# Minibinder variants against a Roadblock/LAMTOR2 domain protein

The target was a Roadblock/LAMTOR2 domain-containing protein from Verrucomicrobiota.

Target sequence: MNAIPVLTIDDVATLDGVLADFLKKAEAELTVVIDRGGNVISQYGDMTVMDVTIIAALAAGSFAATRELARRIGEVEFNALYHQGNGSHIFMNSVDEETIMITVFGPRTTVGLVRFYSTGAAQQVAQLLKSLQKGNHGFNFNASDISAAPIFADTPPV

Starting binder sequence: GEEEIKEKVNEIIIRYVNESAEEINKAKTVKELRKVFKKRMKQAVEDFAEIAEIGKNSPMLEKYLQVFKLVVSQVKKAFVQKFKELEALEEAN

A model of the two together, with the target as the first chain:
């Protein structure tokens, strides 16, 4: 019998609460938790500026590229990536092997504070996600598997 | 009130996941799994509509629908994993 983790309204509310607390402490604008395939698990913050779905897909790709760099220099992986802009910045860090946390922030804060608080928040998110996955069928796949699987080619989307 | 709406939505979520897990686990071939997938996606559309009706006057409606979409995404991940297992078995034979 396969056990699929049940993600209830209450579980998502708990994740959102962790992200809300993080954003308040870090004074960041938006945070998004995604799987490695770019699917959004949870999000909190100012959604009016950007399309979170597009950000998630681009961030997943950026983090995957960073894994390749790590492999080439003999590291297992880099656990964080920082993109510095002129007015907006992005910090990304691993939550676990399958999960990435992305934070968009502006001039009200610093990468140092964002990194500090995101480390703690990522640990809390990782613990929550782990407690939801009780079976052998956790989140062990990537987005290319879904898009390449012919079983899904002729079914209506939800 | 709002707590009762939430409880009904959670019941739909739990039912959807449990039924999906059972049907995925029973599939023994890629062909069977494809049929199960089509059935479960049709059920997802029906359950989405039920949640929309239950929560139609709730300020939380968009959140309930968002969570159900995440749940369906998790079930789709389980389908991909089962497909890989069945495909590997068929290639080994």
């Amino acid at each position: 019998m396969n056990a699929i983790p049940v993600l209830t309204i209450d579980d998502v509310a708990t994740l959102d609460g962790v992200l809300a607390d993080f954003l308040k402490k870090a004074e960041a604008e938006l945070t998004v938790v995604i799987d490695r395939g770019g699917n959004v698990i949870s999000q909190y913050g100012d959604m009016t500026v950007m399309d979170v779905t597009i950000i998630a897909a681009l961030a997943a790709g950026s983090f995957a590229a960073t894994r390749e760099l790590a492999r080439r220099i003999g590291e297992v992986e880099f656990n964080a990536l920082y993109h510095q802009g002129n007015g907006s910045h992005i910090f990304m860090n691993s939550v676990d092997e399958e999960t990435i946390m992305i934070t968009v922030f502006g001039p009200r804060t610093t990468v140092g504070l964002v990194r500090f608080y995101s480390t703690g928040a990522a640990q809390q998110v990782a613990q929550l996600l782990k407690s939801l996955q009780k079976g052998n069928h956790g989140f062990n796949f990537n987005a290319s598997d879904i898009s390449a699987a012919p079983i899904f080619a002729d079914t209506p989307p939800v | 009130g709002e707590e009762e709406i939430k409880e009904k939505v959670n019941e739909i979520i739990i039912r959807y996941v449990n039924e999906s897990a059972e049907e995925i686990n029973k599939a023994k071939t890629v062909k069977e799994l494809r049929k199960v997938f089509k059935k479960r996606m049709k059920q997802a559309v029906e359950d989405f509509a039920e949640i929309a009706e239950i929560g139609k006057n709730s300020p939380m409606l968009e959140k309930y629908l968002q969570v159900f979409k995440l749940v369906v995404s998790q079930v789709k991940k389980a389908f991909v994993q089962k497909f890989k297992e069945l495909e590997a078995l068929e290639e080994a034979n």

All structures and binding outcomes here were predicted by computation, and none was measured.

## Helix 3 and the target's Asp35–Ile41 stretch

The first variant carried Lys77→Arg in binder helix 3, where the lysine formed a salt bridge with target Asp35 and lay against Phe141. The predicted complex appeared less stable than that of the starting design, which remained the incumbent. Arginine could not be placed reliably. It preserved the charge, so its broader tip may have fitted poorly.

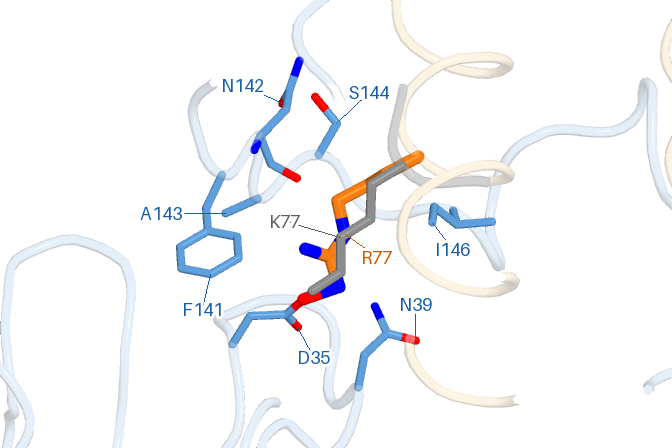
Lys77→Arg, with the old side chain in gray, the new one in orange and target residues, including Asp35 and Phe141, in blue. Throughout, dashed lines are the polar contacts of just the one model drawn; some don't hold up in repeat predictions, and the text doesn't count them.

Leu70→Tyr replaced a helix 3 residue that touched target Leu7 and Ile41. With tyrosine in place, the target was predicted to be engaged better, and this variant became the incumbent. Tyr70 kept both contacts and reached target Asn39 and Val40, while binder Lys63 and Gln66 gained hydrogen bonds to the backbone of target Gln43 and Val40, respectively. The larger ring probably covered this patch more fully.

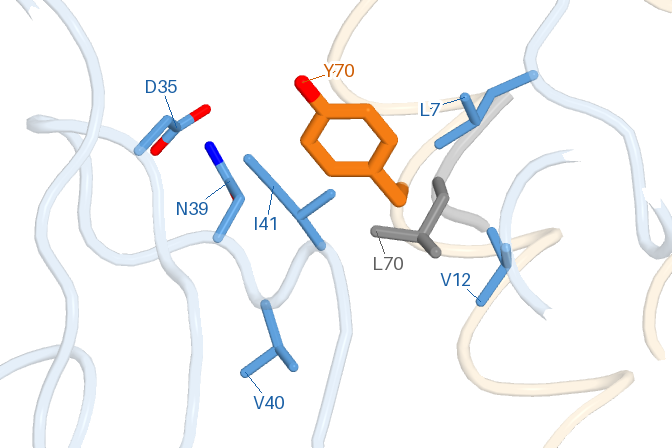
Leu70→Tyr beside target Leu7, Asn39, Val40 and Ile41.

The next variant combined Asn25→Ser, at a helix 1 position without a consistent target contact, and Tyr70→Gln, which replaced that ring. With both, the modelled complex seemed far more loosely bound, and the incumbent stayed. No dependable pose emerged. Loss of the aromatic surface was a plausible cause, although this variant did not separate the mutations.

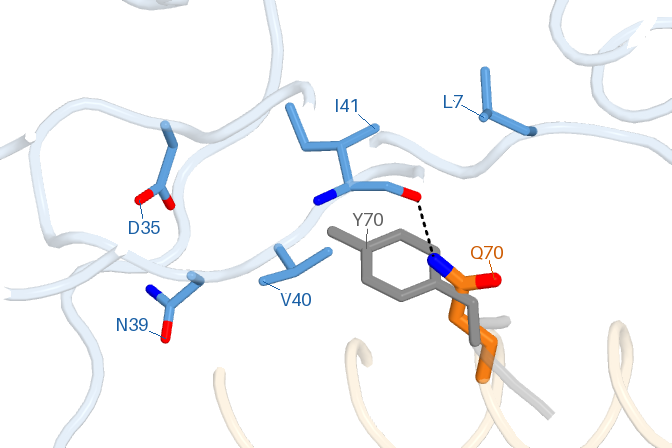
Tyr70→Gln with target Leu7, Asp35 and Asn39 to Ile41.

Lys77→Trp replaced the lysine that still paired with target Asp35. Affinity was predicted to decrease, and the mutation was dropped. The tryptophan's placement was uncertain. Taken with the arginine result, this suggested that the site preferred a slender, positively charged side chain.

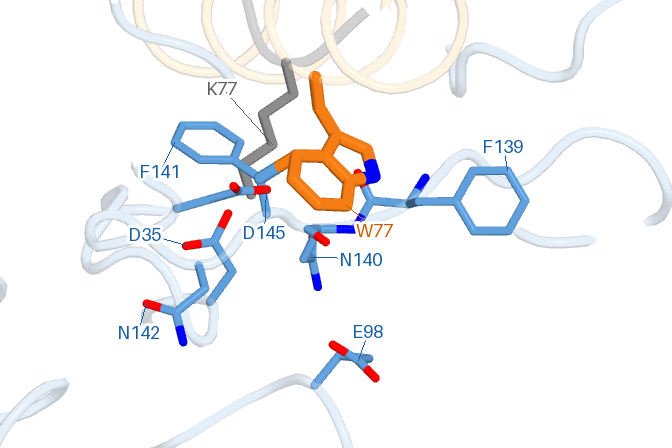
Lys77→Trp near target Asp35, Phe139 and Phe141.

Tyr70→Leu, facing target Leu7 and Asn39 to Ile41, was paired with Lys76→Phe, at a helix 3 position with no persistent target partner. With both acquired, the complex was expected to be far less stable, so neither was kept. The model gave no trustworthy arrangement. Undoing the tyrosine probably explained some of the loss, but the phenylalanine's share was unknown.

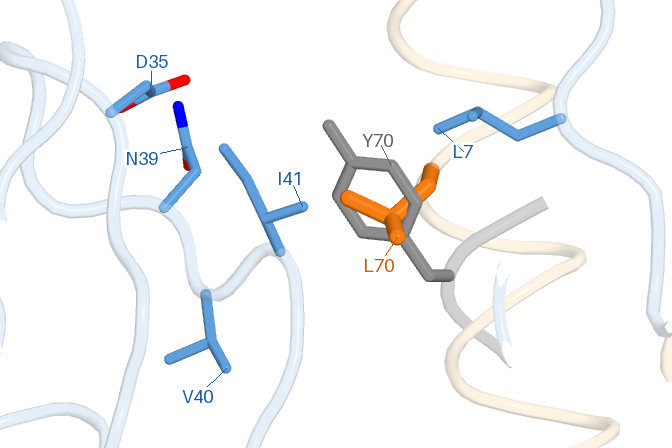
Tyr70→Leu facing target Leu7, Asn39, Val40 and Ile41.

## The target's N-terminal loop and the binder's helical face

Ile24→Leu altered a helix 1 residue that had no regular contact with the target. This variant probably bound better, according to the prediction, and became the incumbent. Leu24 only grazed target Ile4, and binder Met41 gained a contact with target Pro156. The different branching may have adjusted how the binder's helices sat together, since the direct contact explained little.

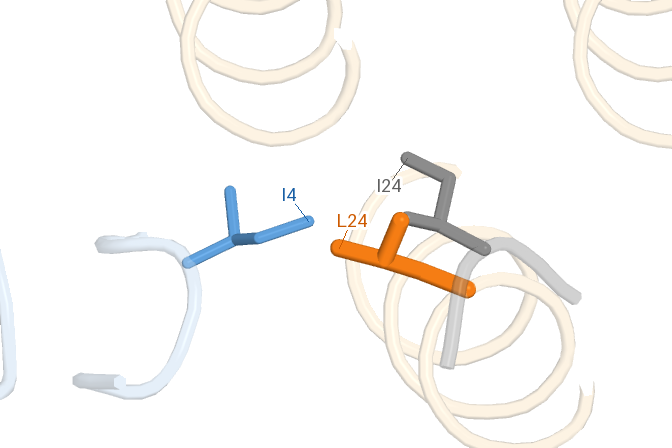
Ile24→Leu near target Ile4.

Val71→Asn put a polar group in helix 3 where valine had just brushed target Leu7. Carrying it, the modelled complex appeared far more stable than the incumbent's, and the mutation was carried forward. Asn71 rested against target Leu7 and hydrogen-bonded to its backbone. Loops often leave backbone groups available for pairing, and the amide probably anchored this one as valine's hydrocarbon side chain could not.

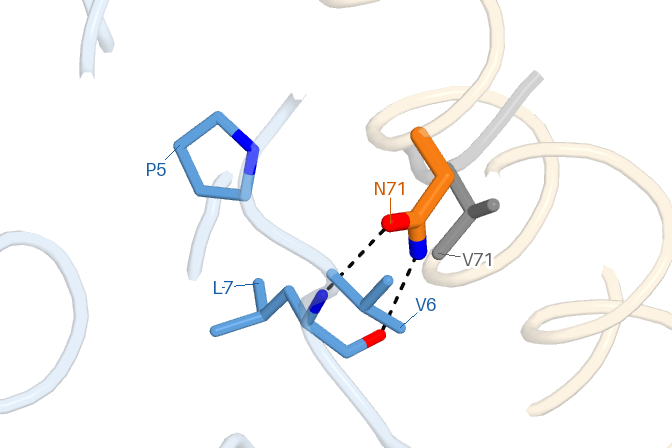
Val71→Asn alongside target Pro5, Val6 and Leu7.

Phe48→Leu in helix 2 came with Phe68→Trp in helix 3. Both phenylalanines met target Phe152, the latter only lightly. With the pair in place, the target was predicted to be engaged about as well as by the incumbent, which was retained. Neither new residue held a target contact. The pose shifted, with gains and losses elsewhere that may have cancelled out.

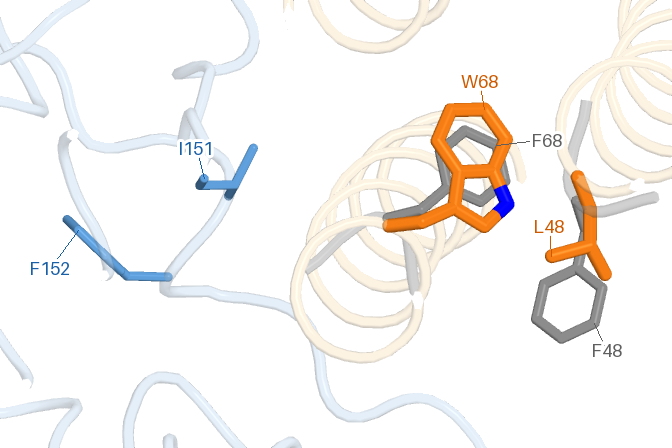
Phe48→Leu and Phe68→Trp with target Ile151 and Phe152.

Tyr70→Gln was then made alone, replacing the ring that lay on target Leu7, Asn39 and Ile41. The computed complex seemed far more loosely bound, and tyrosine stayed. Gln70 still touched target Leu7 and hydrogen-bonded to the Val40 backbone, but binder Gln66 lost its contacts with target Val40, Ile41 and Gln43. The new bond apparently could not replace a ring that both covered the patch and supported its neighbour.

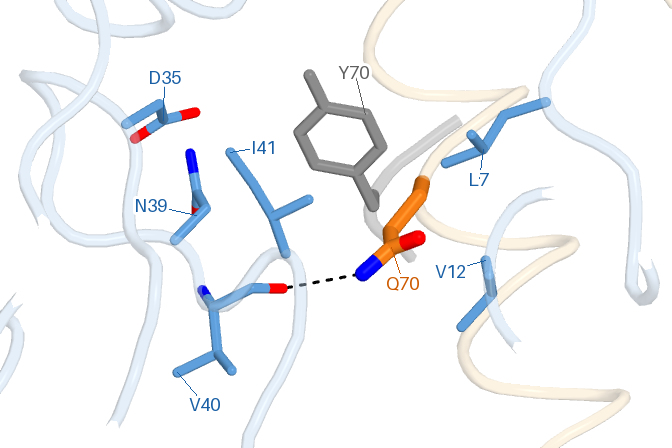
Tyr70→Gln among target Leu7, Val12, Asn39, Val40 and Ile41.

## The target's Ile9–Asp16 helix

Asn10→Tyr replaced a helix 1 residue that touched target Ile9 and hydrogen-bonded both to its backbone and to Asp10. Predicted affinity fell sharply, and the incumbent stood. In a shifted pose, Tyr10 touched only target Thr8, while binder Lys6, Ile13 and Ile14 lost packing contacts. The ring was probably too long to reproduce the short amide's bonds at the start of the target helix.

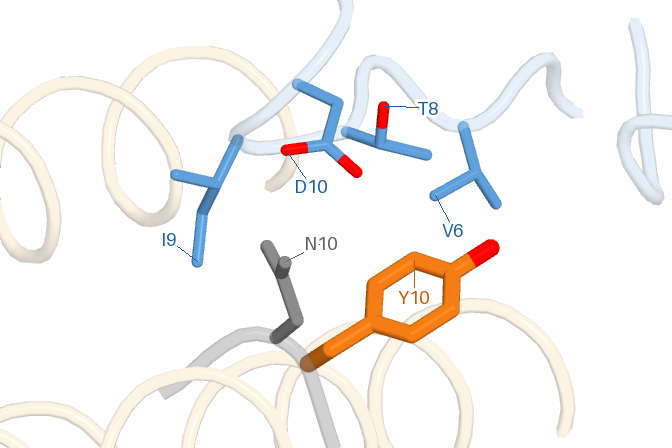
Asn10→Tyr beside target Val6, Thr8, Ile9 and Asp10.

Asn10→Phe exchanged the same partner of target Ile9 and Asp10 for a ring without a hydroxyl. The resulting complex was expected to be far less stable, and asparagine was kept. Phe10 likewise met only target Thr8, and the same neighbouring contacts vanished, despite gains elsewhere. Both aromatic variants pointed to a need for compact hydrogen bonding here.

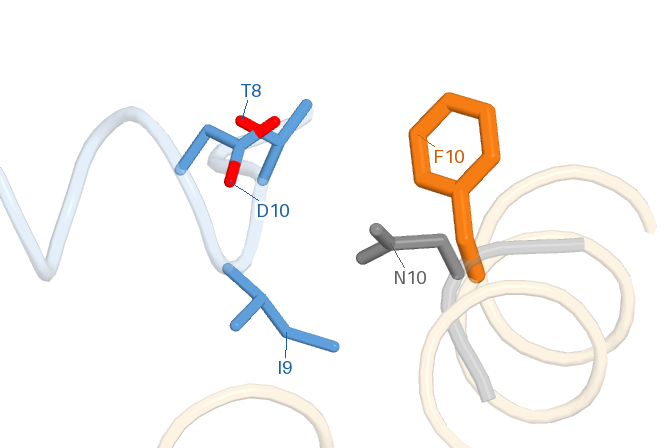
Asn10→Phe beside target Thr8, Ile9 and Asp10.

Lys63→Tyr changed a helix 3 residue that touched target Val12 and formed a salt bridge with Asp16. The variant was predicted to bind worse and was set aside. Tyr63 contacted target Ile9 and Val12 and hydrogen-bonded to Asp16 and the Ala13 backbone. However, the pose moved and binder Gln66 lost its bond to the target Ile41 backbone. The added contacts apparently did not repay that disturbance and the missing charge pair.

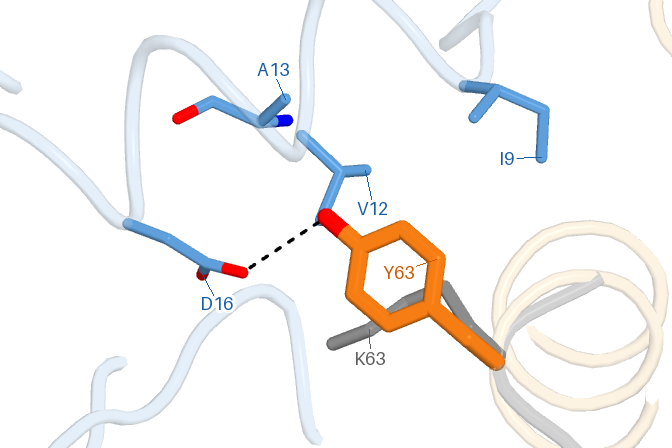
Lys63→Tyr with target Ile9, Val12, Ala13 and Asp16, the old binder overlaid on the new pose.

## The target's terminal segments

Asn25→Gly removed a helix 1 side chain that, in this incumbent, hydrogen-bonded to the backbone of target Asn2. Carrying glycine, the predicted complex appeared about as stable as before, and the incumbent was unchanged. Gly25 made no lasting target contact. A bond so near the target's presumably mobile N-terminus may have been worth little.

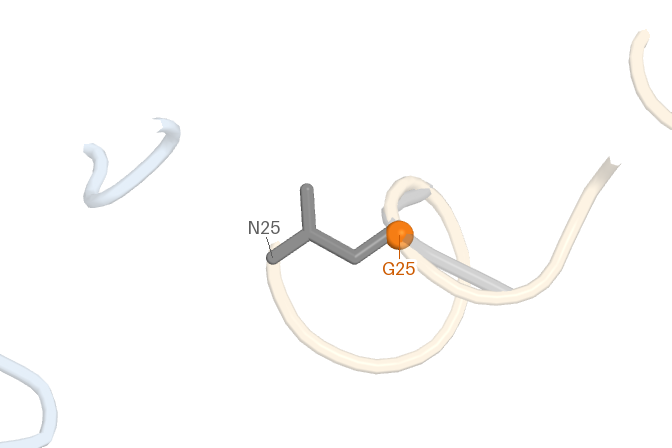
Asn25→Gly, with the old binder overlaid on the new pose and no target residue near enough to draw.

Lys76→Tyr replaced a helix 3 lysine in marginal contact with target Phe152. With it in place, the target was engaged less well in the model, and lysine was retained. Tyr76 only skimmed target Thr155, the pose shifted, and binder Gln66 lost its packing against target Val40. The ring may have disturbed the fit without finding a useful surface of its own.

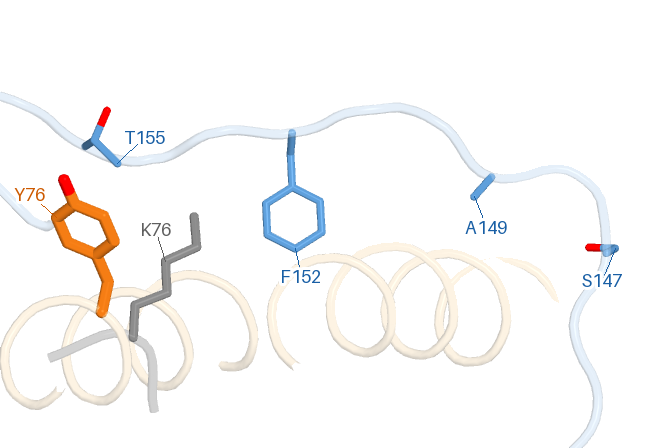
Lys76→Tyr near target Ser147, Ala149, Phe152 and Thr155.

Lys69→Ala shortened a helix 3 side chain that lay against target Phe152. With alanine, the modelled complex seemed more loosely bound, and the mutation was not kept. Ala69 scarcely reached target Val158. Binder Lys77 and Val80 gained contacts with the target's tail, but Gln66 lost its bond to the target Ile41 backbone. Lysine's long hydrocarbon stem probably offered packing that a methyl group could not.

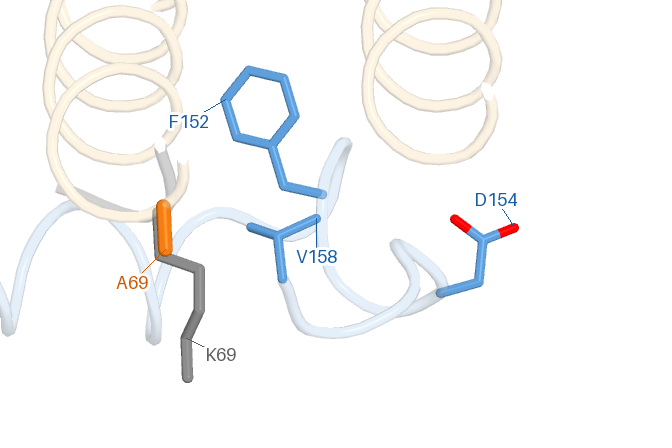
Lys69→Ala with target Phe152, Asp154 and Val158.

Phe48→Lys in helix 2 was combined with Phe83→Tyr in helix 3. Binder Phe48 had touched target Phe152, whereas Phe83 had no consistent partner. Affinity was predicted to increase, and this variant became the incumbent. Lys48 lightly met target Val158 and Tyr83 settled against target Ile151, while binder Arg34 and Phe79 gained contacts with target Ile151 and Phe152, respectively. The target's tail may have been better seated, but neither mutation could be credited alone.

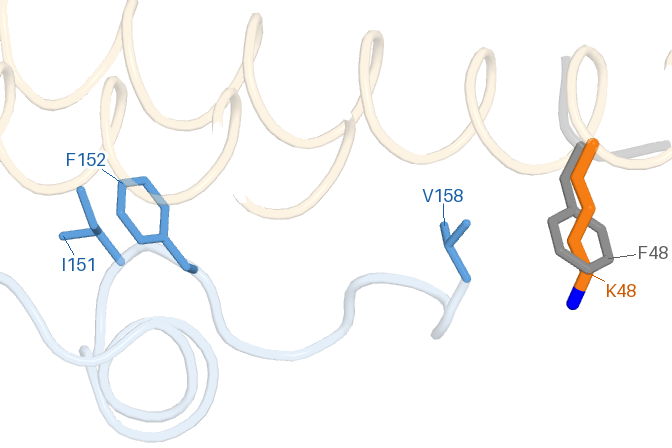
Phe48→Lys with target Ile151, Phe152 and Val158.

Ile13→Val trimmed a helix 1 residue that rested on target Ile9. The complex was expected to be about as stable as before, so the incumbent stayed. Val13 made only glancing contacts with target Val6 and Leu7, and binder Ala78 lost touch with target Phe139. The position seemed to tolerate a slightly smaller hydrophobic side chain.

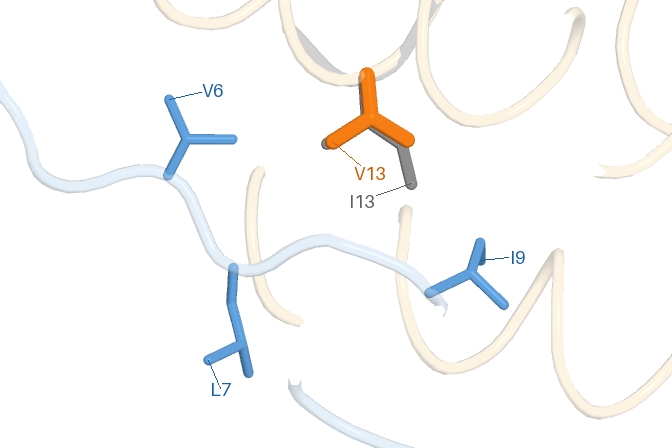
Ile13→Val near target Val6, Leu7 and Ile9.

Ile14→Met changed the adjacent binder residue, which lay against target Thr8. The variant was predicted to bind about equally well and was not adopted. Met14 just brushed target Val6, and the contact between binder Ala78 and target Phe139 again disappeared. Neither lost contact appeared to contribute much.

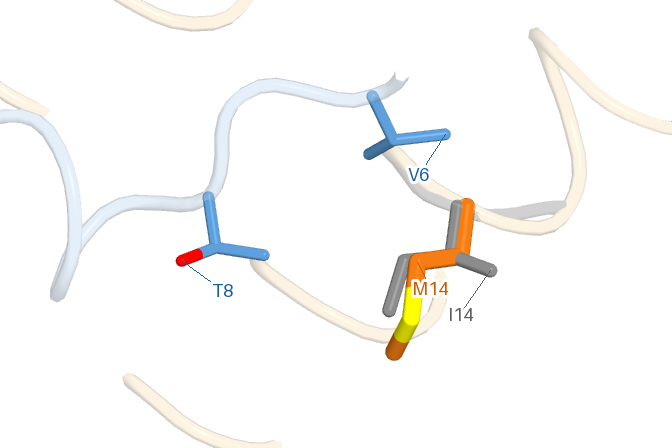
Ile14→Met near target Val6 and Thr8.

## The interface as a whole

The best design overall carried Ile24→Leu, Phe48→Lys, Leu70→Tyr, Val71→Asn and Phe83→Tyr. It was predicted to bind far better than the starting design, and its interface was modelled with confidence.

Final binder sequence: GEEEIKEKVNEIIIRYVNESAEELNKAKTVKELRKVFKKRMKQAVEDKAEIAEIGKNSPMLEKYLQVFKYNVSQVKKAFVQKYKELEALEEAN

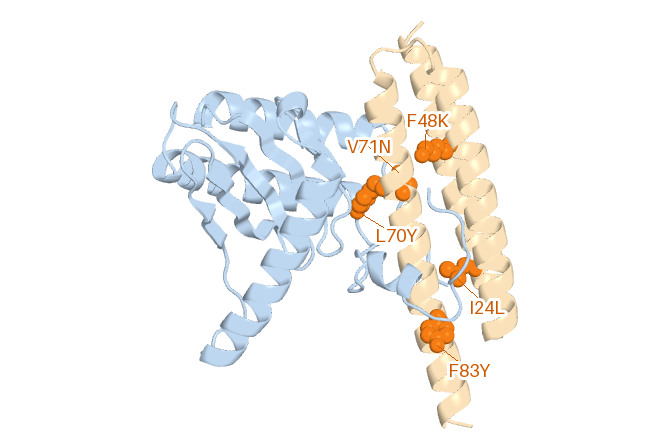
The whole final complex, with the target in pale blue, the binder in pale orange and side chains that differ from the start as orange spheres.

The predictions most strongly favored short amides at binder positions 10 and 71, bonding to the backbone of target Ile9 and Leu7, and a tyrosine at position 70 spanning target Leu7, Asn39 and Ile41. They also favored lysines at binder positions 63 and 77, opposite target Asp16 and Asp35. Binder Gln66 was never mutated, but several poorer variants lost some of its contacts with target Val40, Ile41 and Gln43, so these looked worth preserving.

Along the target's C-terminal tail, the predictions favored keeping binder Lys69 and Lys76 and taking Lys48 and Tyr83 together. In binder helix 1, they preferred leucine to isoleucine at position 24 and tolerated the single mutations tried at 13, 14 and 25. They weighed most heavily against aromatic rings at position 10 and removal of the ring at 70, and also against alanine at 69 and bulkier replacements for the lysines at 63, 76 and 77.